Student: How does an antibody grip a site that mixes histidines, acidic side chains and hydrophobic patches? Burying the greasy parts pays, but polar groups stripped of water need new partners. The target is peptidyl-prolyl cis-trans isomerase C from Gammaproteobacteria.

Target: MEIRHILLHTPLLVEPIIKNLEEGADFAQLAQEHSACPSAKDGGKLGNMSEQDFPAEIKEALESAPLGTVVGPIETHHGIHILRKDNRS

Starting Fv: VH: EVQLVQSGAEVKKPGESLKISCKGSGYTFTNYFIGWVRQMPGKGLEWMGDIIPLFEATYYSEKFKVQVTISADKSISTAYLQWSSLKASDTAMYYCARDKMLFPPTIDYWGQGTLVTVSS VL: DIVMTQTPLSLSVTPGQPASISCRSSQSVVNLKGNTILHWYLQKPGQSPQLLIYEVSNRYEGVPDRFSGSGSGTDFTLKISRVEAEDVGVYYCMQKARTPITFGQGTKVEIK

Computed backbone of the complex, before any changes:
């Protein structure tokens, strides 16, 4: 399973980014432009992952989410996490 | 049998670089954050920052933000704390600790510590 | 930053007698989910810290029932009903409700 991820250091971007994603914006482009993680350069790609590899709060949200849907916002002290399960890259 | 095993004690001179390690075992490494805590000789505990190894996402206490680099290699279940140029004031015990984010959000396991001594 | 203030900083206790350590936070230590993220650690001489009490009052696995935590708001207390020789060390309160994580100064408990 392929998972993309965006980490935001500010809550101010959360609603705009989720709204853009719901309107069909390119997740990879938003990750490249706004994500604070090294994966940003790869459009937020985390590689081939299992839900079991994630911290518990994120794992639970991923397990319940359909493919192609936006997961989050999920807060940690690092910021706000937004994810999506993808079919194939 | 959760374990965090740190690299051995270091004796260094001012201006030298150093990278110390913390290897986690007995659990799924990517499920947890790894934090670093400093204890200067005869002093209390100071949280330096942490990392989410899965994302390589780091967060630093403002005090330590420009002094150290925290990193991880999830393929070998190891976190690192690194200085580019040590100072005598960096002499301390350094602990890594496993940070459980939920149920309950606590630091539950600590490494044995790495004593770093910086003297001319 | 949330400042955690412990009193006393040092405590000398006759074996078998009670001990009480106060921890006061400069701000609320309730997280966004409504949980009070206030923990107590013991660092025995020459050892790494170990978790005693999490979320104010919950004893961690294997911690004897002579240890108890209480408090609310910004005032918290760790009590040892009967101090034993193995209880010697430095006790820290710690908050994890807000970053950065902060510890109290520590309270050294000794047997007299």

Tutor: Every structure and outcome here is computed, not measured, and reflects how a predictive model judges each variant's interface. HC and LC mark the antibody's heavy and light chains, each numbered sequentially; unmarked residues belong to the target. Each round builds on the current lead, the best design so far.

Student: What happens with HC D50T/F55Y?

Tutor: HC Asp50 hydrogen-bonds to His77 and His78, while HC Phe55 sits among His5, Leu46, Phe54, Ile58 and His81. Predicted binding is far weaker, with no reliable docking arrangement. Lost hydrogen bonds or a buried hydroxyl could be responsible.

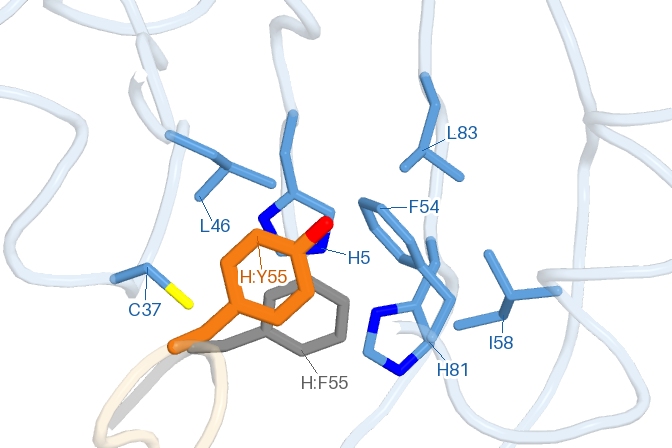
HC F55Y overlaid on the earlier pose near Leu46, Phe54 and His81, with the old side chain gray, the new orange and target residues blue. The close-ups each come from a single predicted structure, whose polar contacts are dashed; the text follows the consensus of the predictions, so the two can differ.

Student: And HC D50N/E56W, also in CDR-H2?

Tutor: This changes the histidines' partner again, along with HC Glu56, which rests on Pro38. The pair is expected to hurt greatly, and the antibody's placement becomes uncertain. Perhaps a neutral amide cannot replace the carboxylate, though tryptophan's bulk may also interfere.

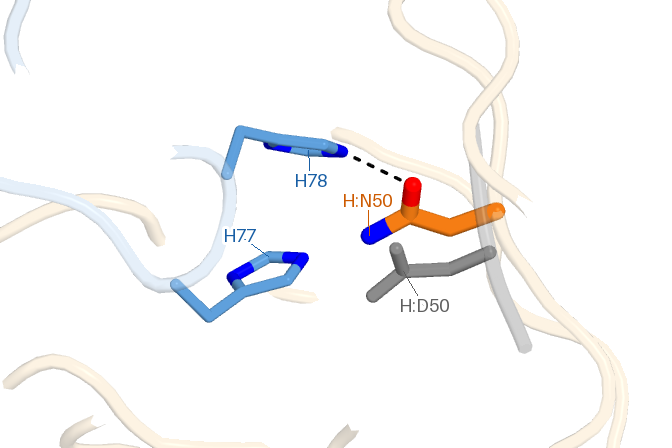
HC D50N beside His77 and His78.

Student: What about HC T30N/D50P?

Tutor: HC Thr30, in CDR-H1, hydrogen-bonds to the Asp53 backbone, while HC Asp50 holds the histidines. The variant comes out far behind in the prediction, without a trustworthy pose. Proline's side chain cannot hydrogen-bond and may distort the backbone.

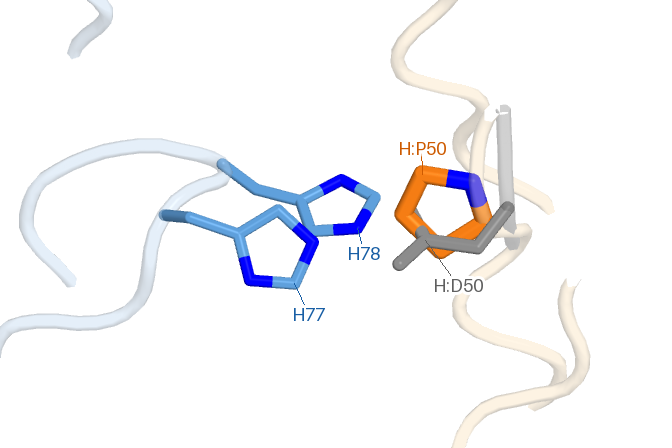
HC D50P overlaid on the earlier pose near His77 and His78.

Student: How does LC L32Y fare?

Tutor: This CDR-L1 leucine only grazes Glu75. The mutation is expected to help, and the variant becomes the current lead. Tyrosine lies against Pro11 and Glu75, and its backbone hydrogen-bonds to Glu75. The broader ring plausibly covers surface that leucine leaves open. Heavy-chain contacts adjust too: HC Asn31 gains packing and HC Thr30 loses its bond.

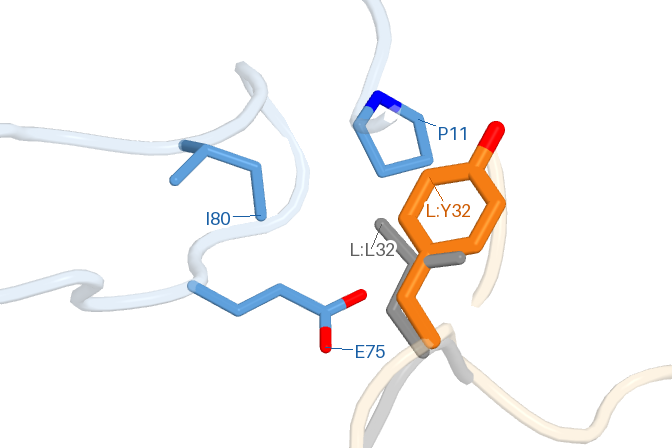
LC L32Y near Pro11, Glu75 and Ile80, with the old binder overlaid on the new pose.

Student: What does HC D99N/F103L do in CDR-H3?

Tutor: HC Asp99 brushes His77, and HC Phe103 leans on Glu57. Predicted binding is much weaker. Asparagine remains marginal and leucine scarcely reaches Glu57. Losing the ring, or a charge that shapes the loop, might explain it.

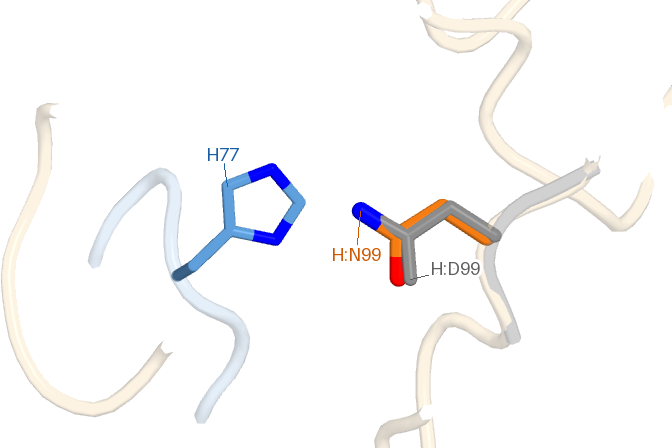
HC D99N beside His77.

Student: And HC F33N/D50G?

Tutor: HC Phe33 covers Thr76, His77 and His78, the stretch that HC Asp50 engages. This variant underperforms badly in silico. Asparagine contacts His78 and bonds to its backbone, glycine has no lasting contact, and the antibody shifts. The original pair probably helps set its orientation.

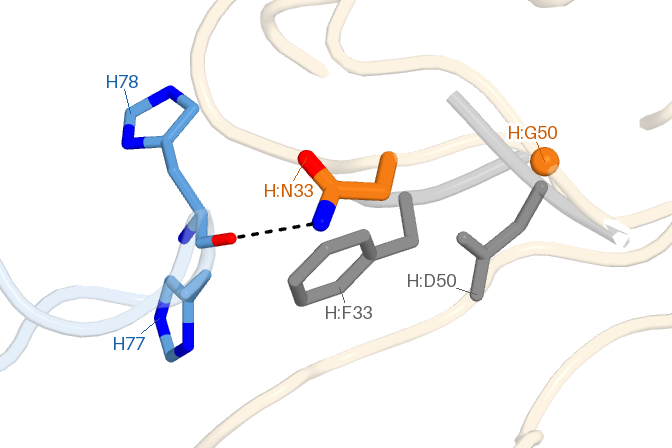
HC F33N/D50G near His77 and His78, with the old binder overlaid on the new pose.

Student: What about HC N31M alone?

Tutor: The asparagine lies against Phe54 and Pro55. The variant is expected to be a weaker binder. Methionine keeps both contacts and adds Asp53, so the contacts do not explain the loss.

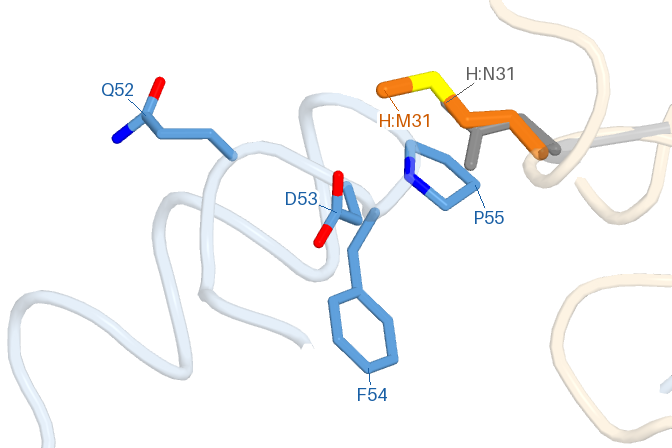
HC N31M beside Gln52, Asp53, Phe54 and Pro55.

Student: The next round pairs HC A57S with LC K33Q. What follows?

Tutor: HC Ala57 skims Leu7, Cys37, Pro38 and His78, and the LC Lys33 backbone bonds to Glu75. The pair outperforms the current lead in silico, and both mutations carry forward. Serine hydrogen-bonds to His78, while glutamine keeps the backbone bond and also nestles against Glu75. A small hydroxyl seems well suited to a histidine partner, but either mutation could supply the gain.

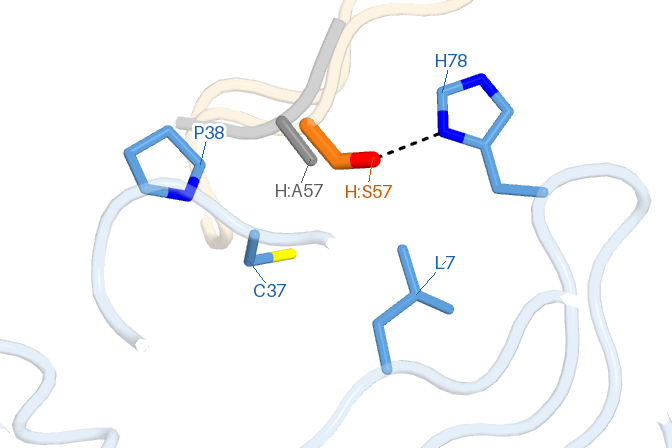
HC A57S among Leu7, Cys37, Pro38 and His78.

Student: How about HC M101F?

Tutor: This CDR-H3 methionine rests on Thr76. The mutation is expected to hurt considerably. Phenylalanine touches Pro55 and Thr76, but HC Leu102 loses Ile58 and HC Asn31 loses Phe54. A rigid ring may displace neighbours that a flexible chain accommodates.

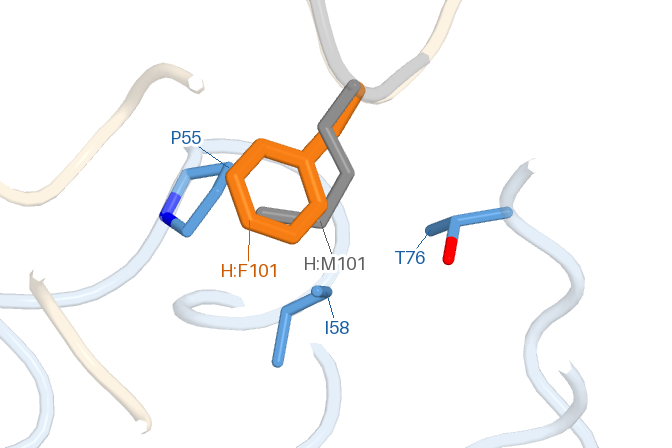
HC M101F near Pro55, Ile58 and Thr76.

Student: And HC D50L/M101N?

Tutor: The outgoing residues engage the histidine pair and Thr76, respectively. Predicted binding is far weaker, and no dependable pose emerges. Leucine cannot replace the hydrogen bonds, and asparagine may be too short and polar for methionine's place.

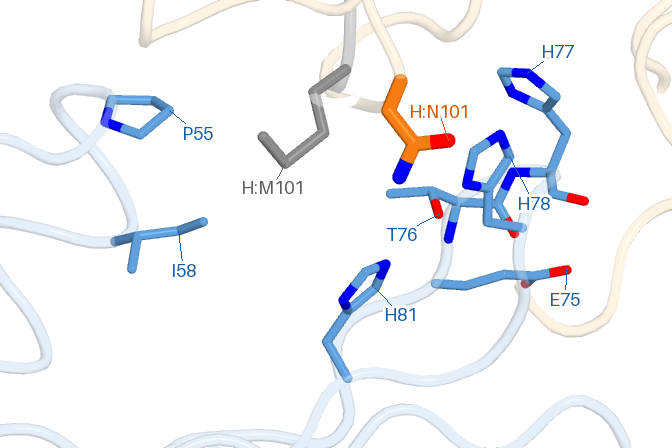
HC M101N overlaid on the earlier pose near Pro55, Thr76 and His77.

Student: What of HC F33Q with LC Y32D?

Tutor: The first ring covers Thr76 through His78, the second Pro11 and Glu75. The variant comes out far behind in the prediction. Glutamine bonds to His78, but aspartate finds no stable partner. Lost aromatic packing likely matters, and Glu75 may repel the new acid.

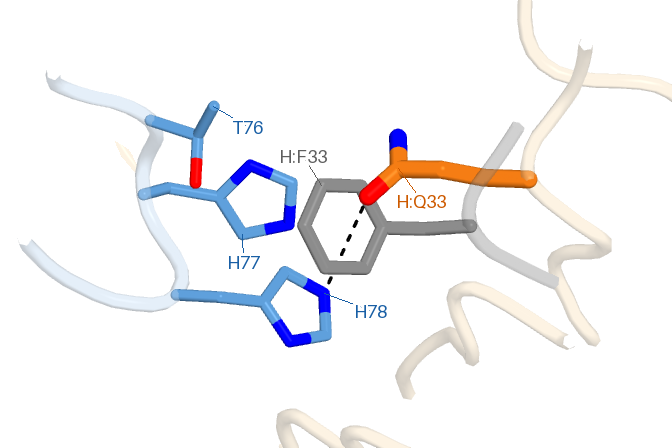
HC F33Q beside Thr76, His77 and His78.

Student: What happens with HC M101S and LC N31R?

Tutor: HC Met101 touches Thr76, and LC Asn31 touches Glu75. The pair underperforms in silico. Neither replacement keeps hold of the target. Serine is probably too short, and arginine forms no salt bridge despite the nearby acid.

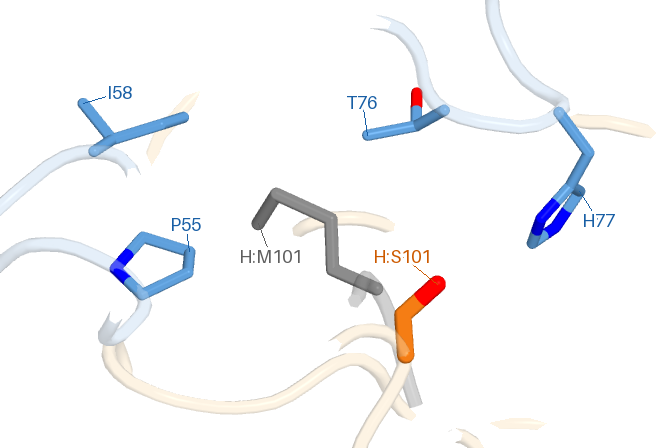
HC M101S near Pro55, Ile58, Thr76 and His77.

Student: And HC L54Y with LC Y32L?

Tutor: HC Leu54 sits on Met49 and Phe54, and LC Tyr32 on Pro11 and Glu75. This is expected to be a much weaker binder. HC Tyr54 keeps the same partners, but LC Leu32 disengages and the pose moves. Undoing the earlier tyrosine gain probably contributes, which leaves the heavy-chain mutation's share unclear.

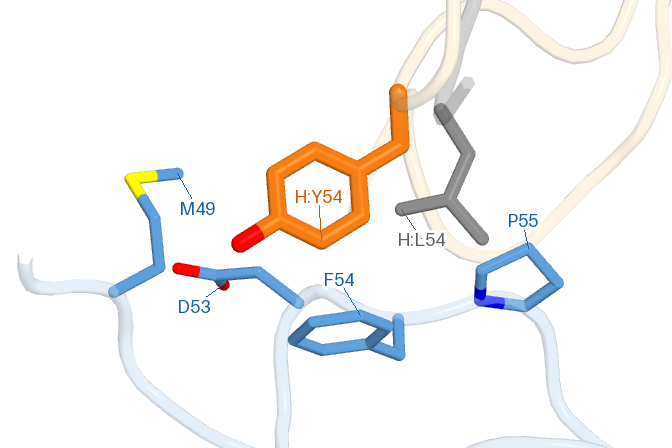
HC L54Y near Met49, Asp53, Phe54 and Pro55.

Student: How about HC I52V with LC Y32F?

Tutor: HC Ile52 just reaches His78, and LC Tyr32 again starts on Pro11 and Glu75. Predicted binding is weaker. Valine loses touch with the target, while phenylalanine keeps tyrosine's contacts and adds Ile80. Either the missing hydroxyl or the shorter aliphatic chain could be the cost.

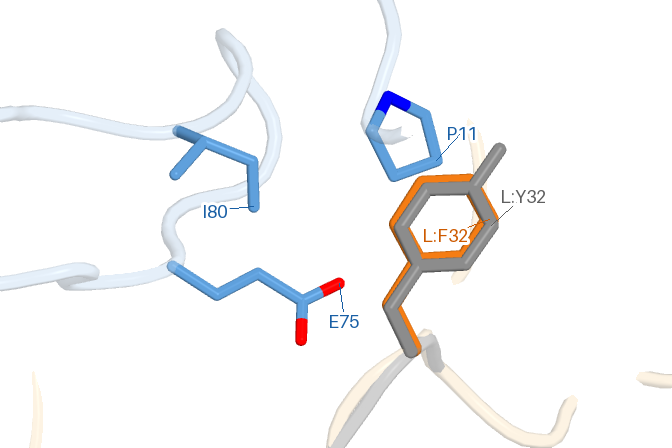
LC Y32F beside Pro11, Glu75 and Ile80.

Student: What does HC S57D do?

Tutor: The serine hydrogen-bonds to His78. This mutation is expected to hurt. Aspartate keeps that bond and adds contact with Pro38, so the contacts offer no clear cause. Burying another charge near HC Asp50 may be costly.

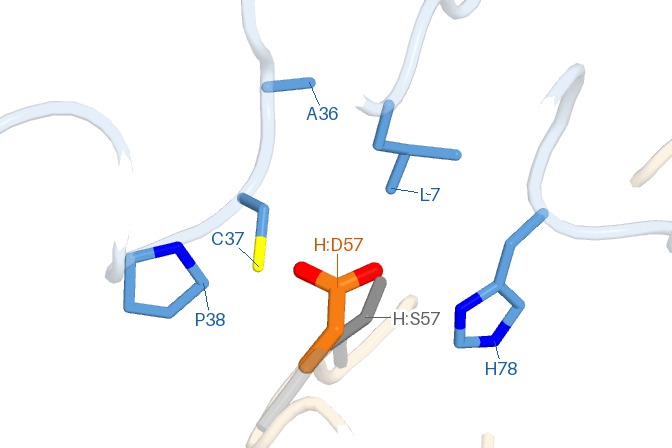
HC S57D near Leu7, Pro38 and His78.

Student: And HC T58D/Y59S?

Tutor: HC Thr58 hardly meets His78, while HC Tyr59 lies against His9 and His78. The pair comes out ahead in the prediction and becomes the current lead. Aspartate stays peripheral, serine keeps only His78, and LC Thr99 loses a bond to the His77 backbone. These contacts do not explain the gain, and neither mutation can take sole credit.

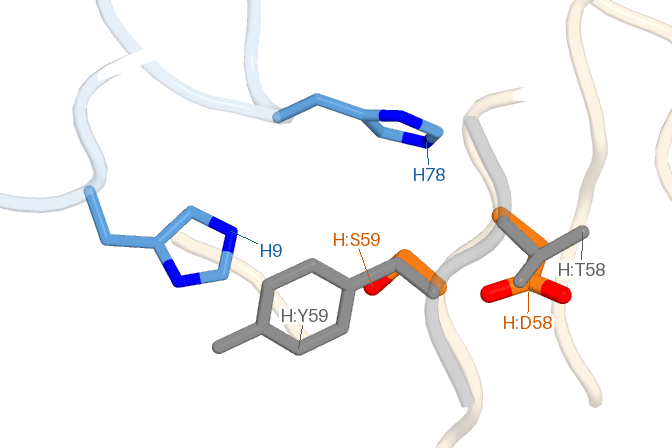
HC T58D/Y59S beside His9 and His78.

Student: Which design is best overall?

Tutor: That one, carrying HC A57S/T58D/Y59S and LC L32Y/K33Q. Its predicted binding is far stronger than the starting design's, with a confidently modelled interface.

Final Fv: VH: EVQLVQSGAEVKKPGESLKISCKGSGYTFTNYFIGWVRQMPGKGLEWMGDIIPLFESDSYSEKFKVQVTISADKSISTAYLQWSSLKASDTAMYYCARDKMLFPPTIDYWGQGTLVTVSS VL: DIVMTQTPLSLSVTPGQPASISCRSSQSVVNYQGNTILHWYLQKPGQSPQLLIYEVSNRYEGVPDRFSGSGSGTDFTLKISRVEAEDVGVYYCMQKARTPITFGQGTKVEIK

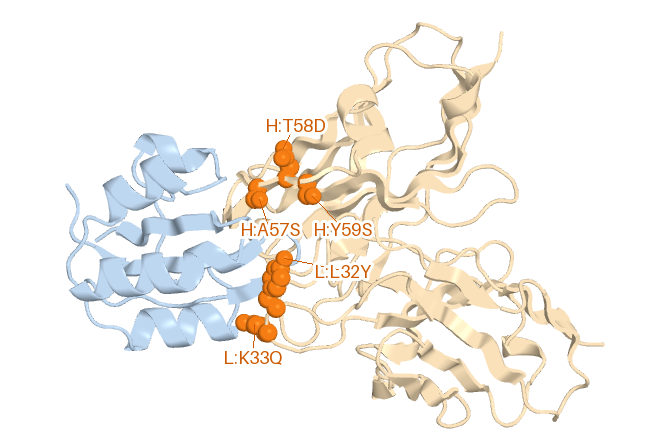
The final complex, with the target pale blue, the binder pale orange and side chains that differ from the start as orange spheres.

Student: So what does this target want from a binder?

Tutor: The predictions favor compact hydrogen-bond partners at the histidines, HC Asp50 for His77 and His78 and HC Ser57 for His78, with the HC Phe33 ring alongside. Every variant lacking HC Asp50 falls far behind, although each carries a second mutation.

The favored designs keep hydrophobic side chains on the neighbouring surface: HC Leu54 and HC Phe55 around Phe54, flexible HC Met101 on Pro55 and Thr76, and HC Leu102 on Ile58 and Ile74. At Pro11 and Glu75 they favor LC Tyr32, the only gain traced to a single mutation, flanked by the neutral amides LC Asn31 and LC Gln33. HC Asp58 and HC Ser59 are favored as a pair.

The clearest things to avoid are phenylalanine at HC 101, methionine at HC 31 and aspartate at HC 57. Each touches more of the target than the residue it replaces, yet weakens predicted binding.